Biochemist: The target is a Bacillota protein containing a transcriptional coactivator p15 (PC4) C-terminal domain, and the binder is a 79-residue minibinder.

Target sequence: MAEIKYEIIEKIAVLSEKGNWTKEFNKVSWNNRPAKFDLRDWNHEEGKMGKGVTLSDEEARILKEALDKTL

Starting design: GVLKLSKRMKRVVDKVDKITYNVIMKQGGTSARARFLRVTEVWRRVDALIRKYNLTESELSDVYVAVDAYIAEYEEMLQ

Co-folded model of the target and the binder:
């Protein structure tokens, strides 16, 4: 079994906090692959993450447009 | 970060690896829609796998890392 790695390449925003968990929007590299936009909860103290949603550059641009129209 | 897995979690993560490989590498297409359907199916199967185990919060975190790591790896192989 190959080693599993991840790295937050760019911290973009902390959207909210509850206790030791933060909801964050970042760019994350998985197994040294090109980084993708990533929305998920993190517990940095314990080195844990929640289930997340990964976005391509194209998906992020569509999300931005949708948010601009809605907000 | 680098995952450190117990013997039991190595078995679980191996199943995640196989699920992810079979879904990503068996379905064709590189369009955004094709990728969405593959990722959705991976998560559907992983969710079913998770329900078979009584995983701790830390063990669930390991599964979430593994799924996204294998998706990234196998999608890169398709390019």
């Amino acid at each position: 079994m190959a080693e599993i790695k991840y790295e937050i390449i760019e911290k973009i925003a902390v959207l909210s906090e509850k206790g030791n968990w933060t909801k964050e929007f970042n760019k994350v590299s998985w197994n040294n692959r090109p980084a993708k936009f990533d929305l998920r909860d993190w517990n940095h103290e314990e080195g844990k993450m929640g289930k997340g949603v990964t976005l391509s550059d194209e998906e992020a641009r569509i999300l931005k447009e949708a948010l601009d129209k809605t907000l | 970060g680098v995952l450190k897995l117990s013997k039991r979690m190595k078995r679980v993560v191996d199943k995640v690896d196989k699920i992810t490989y079979n879904v990503i590498m068996k379905q064709g297409g590189t369009s955004a829609r094709a990728r969405f359907l593959r990722v959705t199916e991976v998560w559907r199967r992983v969710d079913a796998l998770i329900r078979k185990y009584n995983l701790t919060e830390s063990e669930l975190s390991d599964v979430y890392v593994a799924v996204d790591a294998y998706i990234a790896e196998y999608e890169e192989m398709l390019q």

How does the binder sit?

Structural biologist: Every structure here is predicted and every binding outcome inferred from those predictions, with nothing measured. The binder's first strand pairs with target Ile4 and Tyr6. Its third helix lies across target Trp30 and Met49 to Lys51, flanked by salt bridges, and its second helix also reaches target Lys51.

Biochemist: What do the binder substitutions Glu57→Lys and Tyr64→Trp do?

Structural biologist: Glu57 forms a salt bridge with target Lys48, and Tyr64 rests on target Gly50 and Lys51. This design is predicted to bind far worse. Trp64 keeps both contacts, but that bridge and two others disappear. Lysine probably suits this positively charged patch poorly.

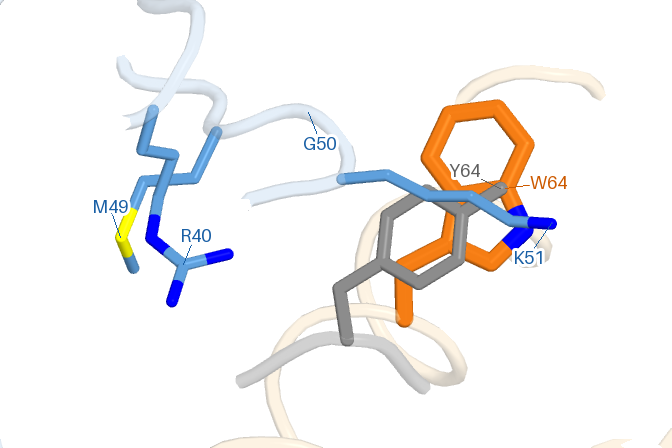
Tyr64→Trp near target Gly50 and Lys51, with the old side chain gray, the new one orange and target residues blue. Only one of the repeated predictions is pictured each time, with dashes for its possible hydrogen bonds; the text follows the consensus of the predictions, so the two can differ.

Biochemist: What about Ala69→Leu with Glu75→Leu?

Structural biologist: Ala69 grazes target Ile4, Trp30 and Asn31, while Glu75 pairs with target Lys36. The predicted effect is strongly negative, and no reliable pose emerges. Crowding at 69 and the missing charge at 75 could both contribute.

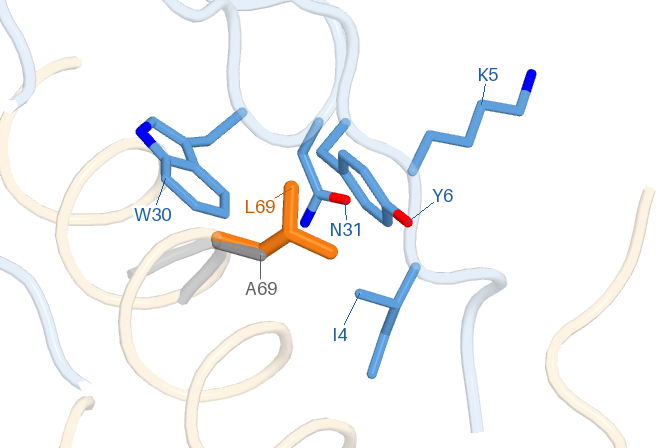
Ala69→Leu, laid onto the earlier pose, near target Ile4, Trp30 and Asn31.

Biochemist: And Ala66→Trp with Glu76→Leu?

Structural biologist: Ala66 just reaches target Ile4, and Glu76 lies against target Arg33. The pair is expected to reduce affinity. Trp66 engages target Met1, Glu3 and Ile4, but Leu76 hardly meets the arginine. The binder shifts, perhaps to accommodate the large ring.

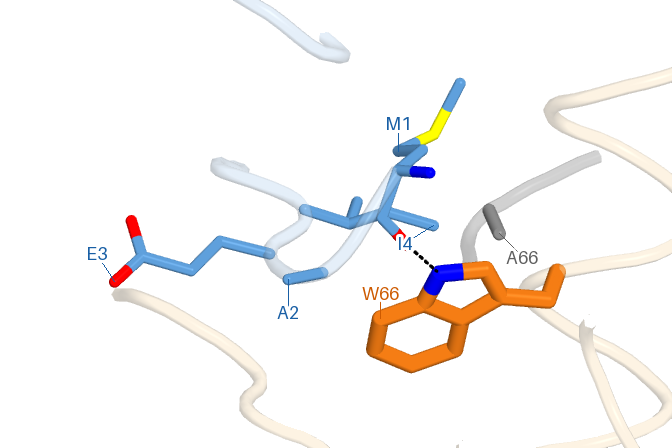
Ala66→Trp beside target Met1 to Ile4.

Biochemist: How do Leu5→Gly and Glu73→Gln fare?

Structural biologist: Leu5 touches target Met1, and Glu73 hydrogen-bonds to target Asn31. These substitutions are predicted to be very damaging, leaving the binder's placement uncertain. Glycine may loosen the loop following the pairing strand.

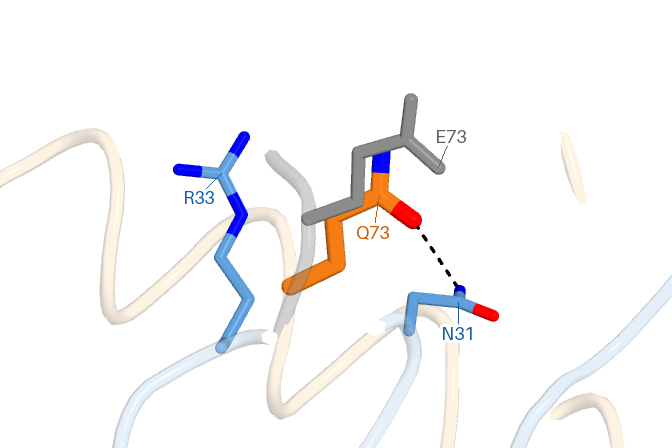
Glu73→Gln near target Asn31 and Arg33.

Biochemist: What of Ser58→Gly and Tyr70→Thr?

Structural biologist: Ser58 brushes target Lys48, and Tyr70 leans on target Ile4. The design is predicted to bind much worse. Despite new contacts elsewhere, Thr70 has no lasting partner, so losing the aromatic ring may matter, as may glycine's tendency to weaken helices.

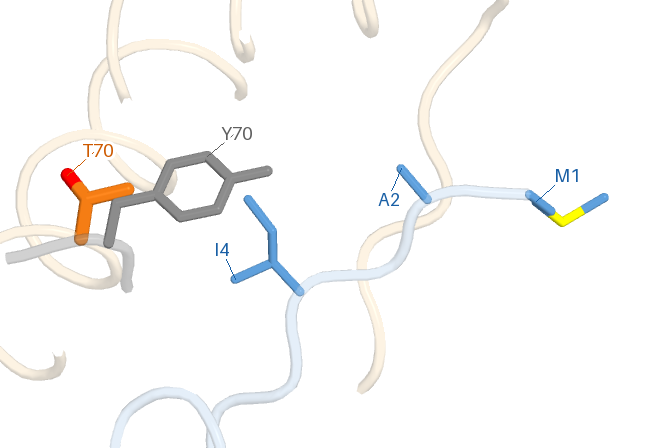
Tyr70→Thr near target Met1, Ala2 and Ile4.

Biochemist: And Glu73→Thr with Glu75→Pro?

Structural biologist: The glutamates engage target Asn31 and Lys36, respectively. Here the predicted effect is negative. Thr73 retains the hydrogen bond, but Pro75 loses the salt bridge and the pose moves, possibly because proline disturbs the helix.

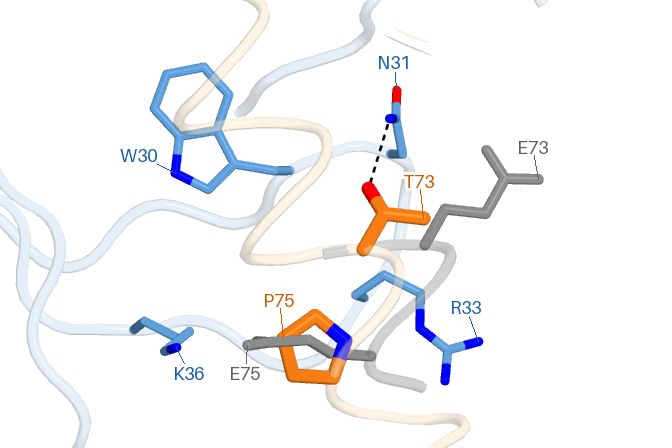
Glu73→Thr and Glu75→Pro near target Asn31, Arg33 and Lys36.

Biochemist: What happens with Lys10→Ala and Val65→Ala?

Structural biologist: Lys10 touches target Met1, and Val65 sits against target Tyr6, Trp30 and Met49. This design is predicted to bind better and becomes the running best. Ala65 keeps target Met49, while binder Val13 and Ala66 gain target Ile4, although two salt bridges go. A smaller residue at 65 may let the helix settle, but neither substitution is isolated.

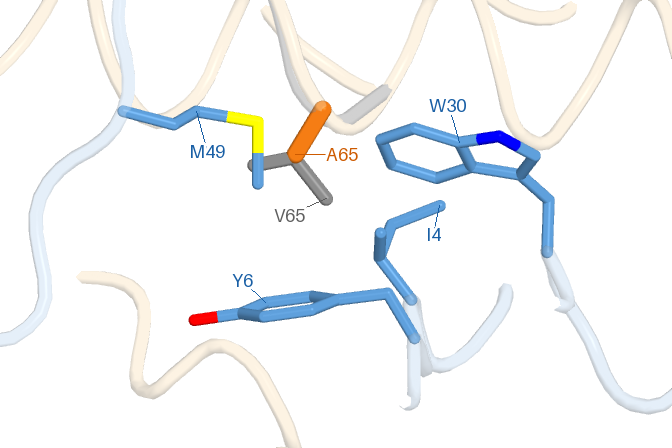
Val65→Ala among target Ile4, Tyr6, Trp30 and Met49.

Biochemist: From there, what about Tyr64→Trp and Tyr70→Ser?

Structural biologist: Tyr64 now spans target Met49 to Lys51, and Tyr70 covers target Ala2 and Ile4. The combination is expected to reduce affinity sharply. Trp64 loses the methionine and Ser70 holds no steady contact, again suggesting that a small polar residue serves position 70 poorly.

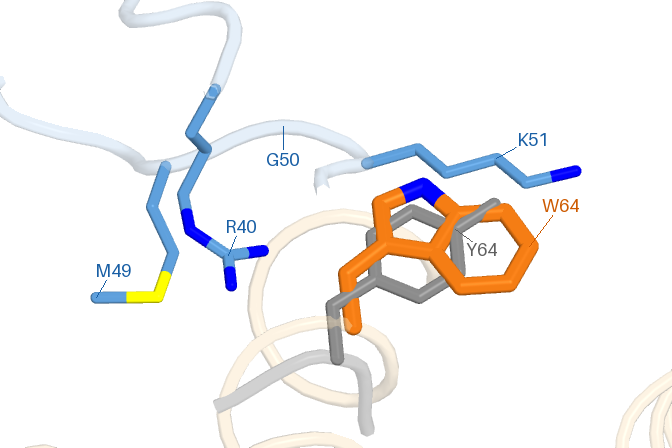
Tyr64→Trp beside target Met49, Gly50 and Lys51.

Biochemist: And Tyr64→Trp with Ala72→Tyr?

Structural biologist: Tyr64 has those same partners, and Ala72 touches target Arg33. The design is predicted to bind far worse, with no dependable pose. Tyrosine may be too bulky at 72, though there are no contacts to confirm it.

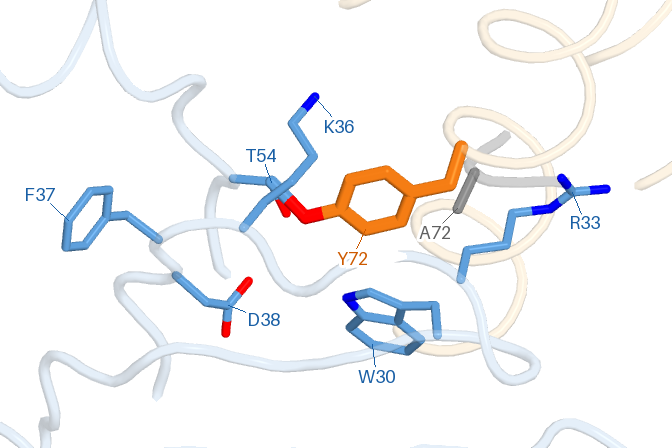
Ala72→Tyr near target Trp30, Arg33 and Lys36.

Biochemist: How about Val13→Ala with Tyr64→Trp?

Structural biologist: Val13 meets target Ile4, and Tyr64 lies along target Met49 to Lys51. The pair is predicted to be damaging. Ala13 only skims target Met1, and Trp64 keeps just the lysine. The lost packing may outweigh new contacts made by binder Leu5.

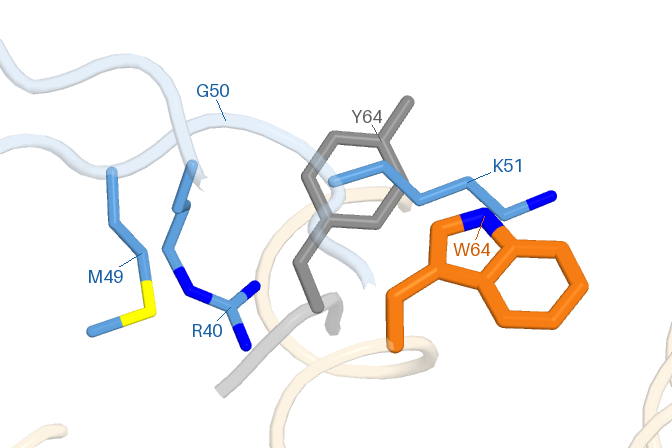
Tyr64→Trp near target Arg40 and Met49 to Lys51.

Biochemist: What do Leu3→Phe and Asp17→Leu do?

Structural biologist: Leu3 holds target Ile4 through backbone pairing and packing, whereas Asp17 has no regular target partner. The predicted effect is strongly negative, and the binder cannot be placed confidently. Phenylalanine might disrupt the strand pairing.

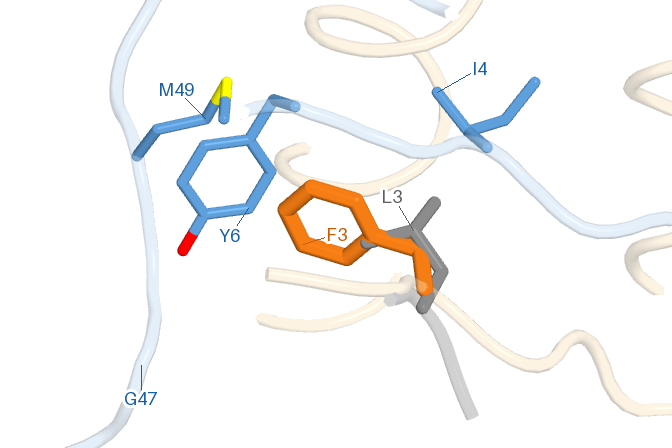
Leu3→Phe near target Ile4, Tyr6 and Met49.

Biochemist: And Trp43→His with Asp62→Val?

Structural biologist: Trp43 rests on target Lys51, and Asp62 makes no lasting target contact. This pair is expected to enhance affinity and joins the running best. His43 keeps the lysine, and Val62 grazes target Ile4. Binder Asp47 regains its bridge to target Lys51, and binder Leu5 pairs with the backbone of target Ala2. These gains may outweigh some lost packing on target Ile4, but neither substitution can be credited alone.

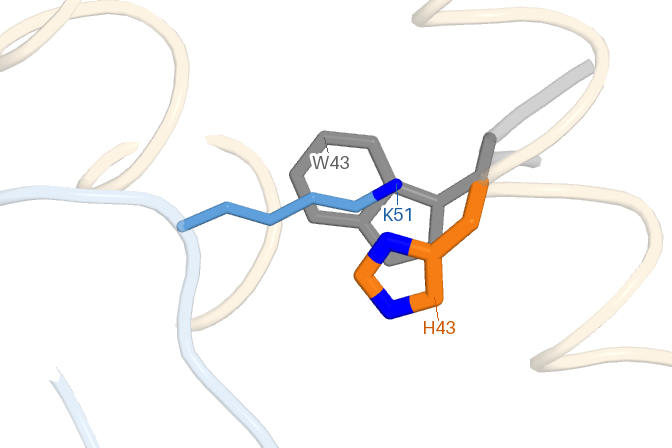
Trp43→His beside target Lys51.

Biochemist: What about Ser58→Tyr and Glu76→Phe?

Structural biologist: Ser58 lightly touches target Lys48, and Glu76 forms a salt bridge with target Arg33. The pair is predicted to be tolerated, with little change, so the running best stands. Tyr58 lies against the lysine and Phe76 against target Arg33 and Pro34, perhaps offsetting the lost bridge.

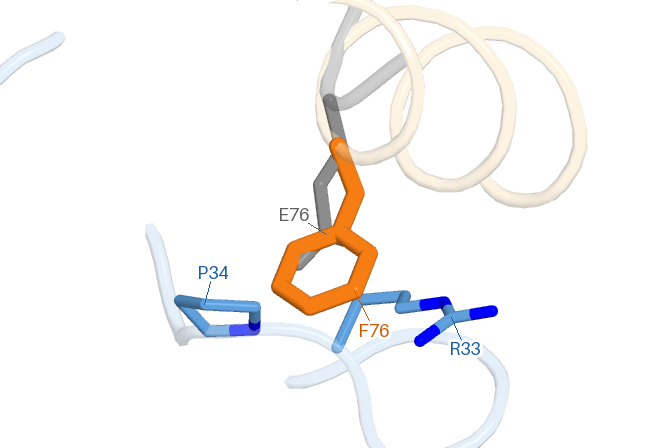
Glu76→Phe beside target Arg33 and Pro34.

Biochemist: And Val13→Trp with Ser58→Trp?

Structural biologist: Val13 now lacks a steady target partner, and Ser58 skims target Lys48. This design is predicted to bind much worse. Trp58 rests on that lysine, and Trp13 gains no partner. The contacts do not explain the drop.

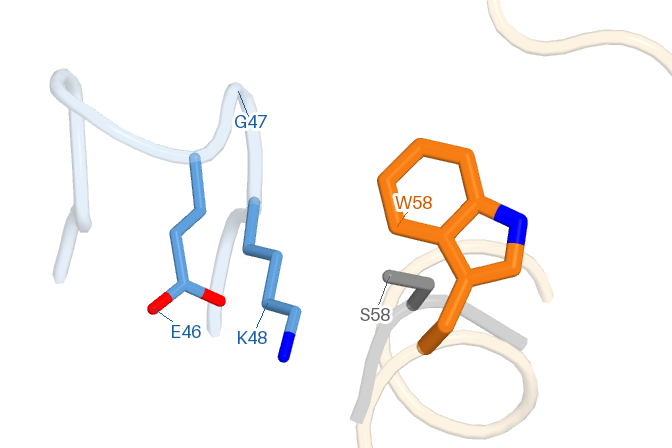
Ser58→Trp near target Glu46, Gly47 and Lys48.

Biochemist: What do Val13→Ala and Tyr64→Trp do on this running best?

Structural biologist: Val13 has no stable target contact, and Tyr64 covers target Gly50 and Lys51. The pair is predicted to be advantageous and is carried forward. Ala13 stays unengaged and Trp64 keeps both partners, while binder Arg35 gains hydrogen bonds to target Thr54 and packing against target Glu59. The same pair is unfavorable without His43 and Val62, so its effect appears to depend on the background.

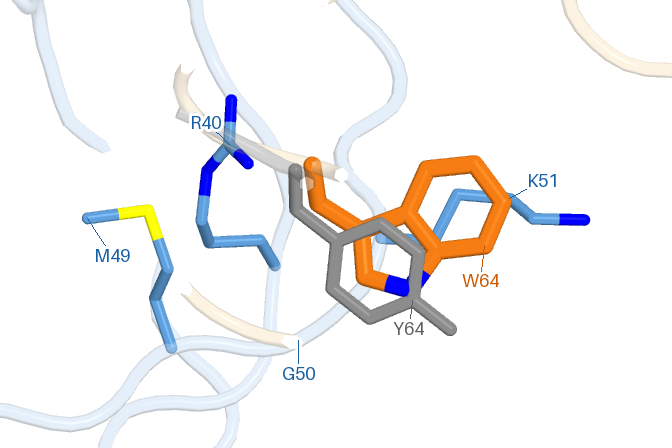
Tyr64→Trp alongside target Gly50 and Lys51.

Biochemist: And Val2→Gly with Arg35→Phe?

Structural biologist: Val2 touches target Glu3, while Arg35 hydrogen-bonds to target Thr54 and forms a salt bridge with target Glu59. The substitutions are expected to reduce affinity greatly. Gly2 makes only faint contacts, and Phe35 lies against target Val53, Leu55 and Glu59. That packing may not replace arginine's polar bonds, and glycine may weaken the strand.

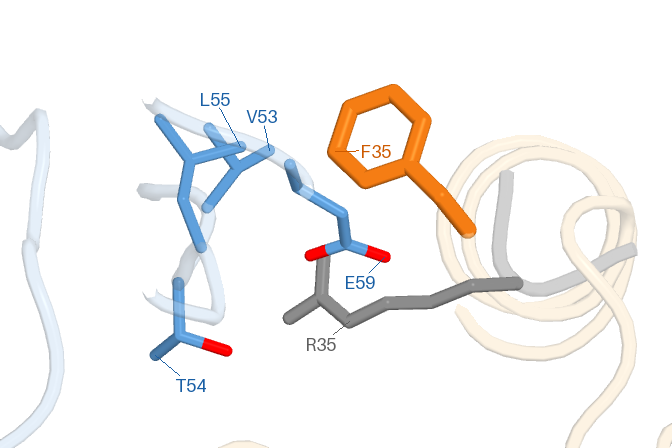
Arg35→Phe near target Val53, Thr54, Leu55 and Glu59, with the old binder laid onto the new pose.

Biochemist: Which design comes out best overall?

Structural biologist: The one carrying Lys10→Ala, Val13→Ala, Trp43→His, Asp62→Val, Tyr64→Trp and Val65→Ala. It is predicted to bind far better than the start, with a confidently modelled interface.

Final design: GVLKLSKRMARVADKVDKITYNVIMKQGGTSARARFLRVTEVHRRVDALIRKYNLTESELSVVWAAVDAYIAEYEEMLQ

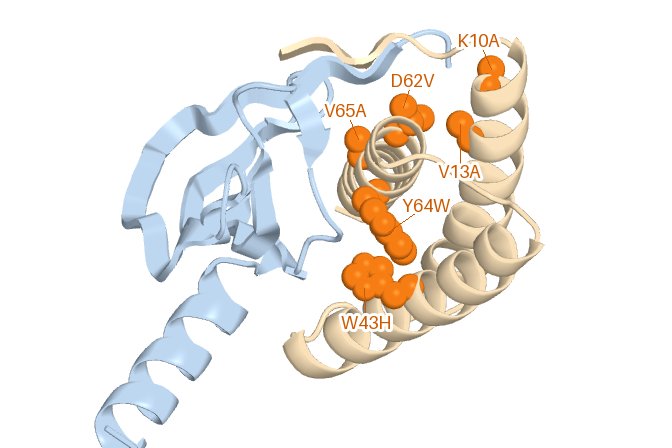
The final complex, with the target pale blue, the binder pale orange and side chains that differ from the start as orange spheres.

Biochemist: What does this target want from a binder?

Structural biologist: The predictions favor backbone pairing of binder Gly1, Leu3 and Leu5 with target Tyr6, Ile4 and Ala2. Along the third helix they favor aromatics at 64 and 70 and small side chains at 65, 69 and 72. Acidic residues at binder 47, 57, 68 and 75 meet target Lys51, Lys48, Arg40 and Lys36, respectively, while binder Arg35 reaches target Thr54 and Glu59. Binder position 76 appears to accept either glutamate or phenylalanine.

In the binder, the predictions argue against glycine at 2 or 5, phenylalanine at 3 or 35, lysine at 57, proline at 75 and bulk at 66, 69 or 72. Because the substitutions come in pairs, each of these single-position preferences remains an inference.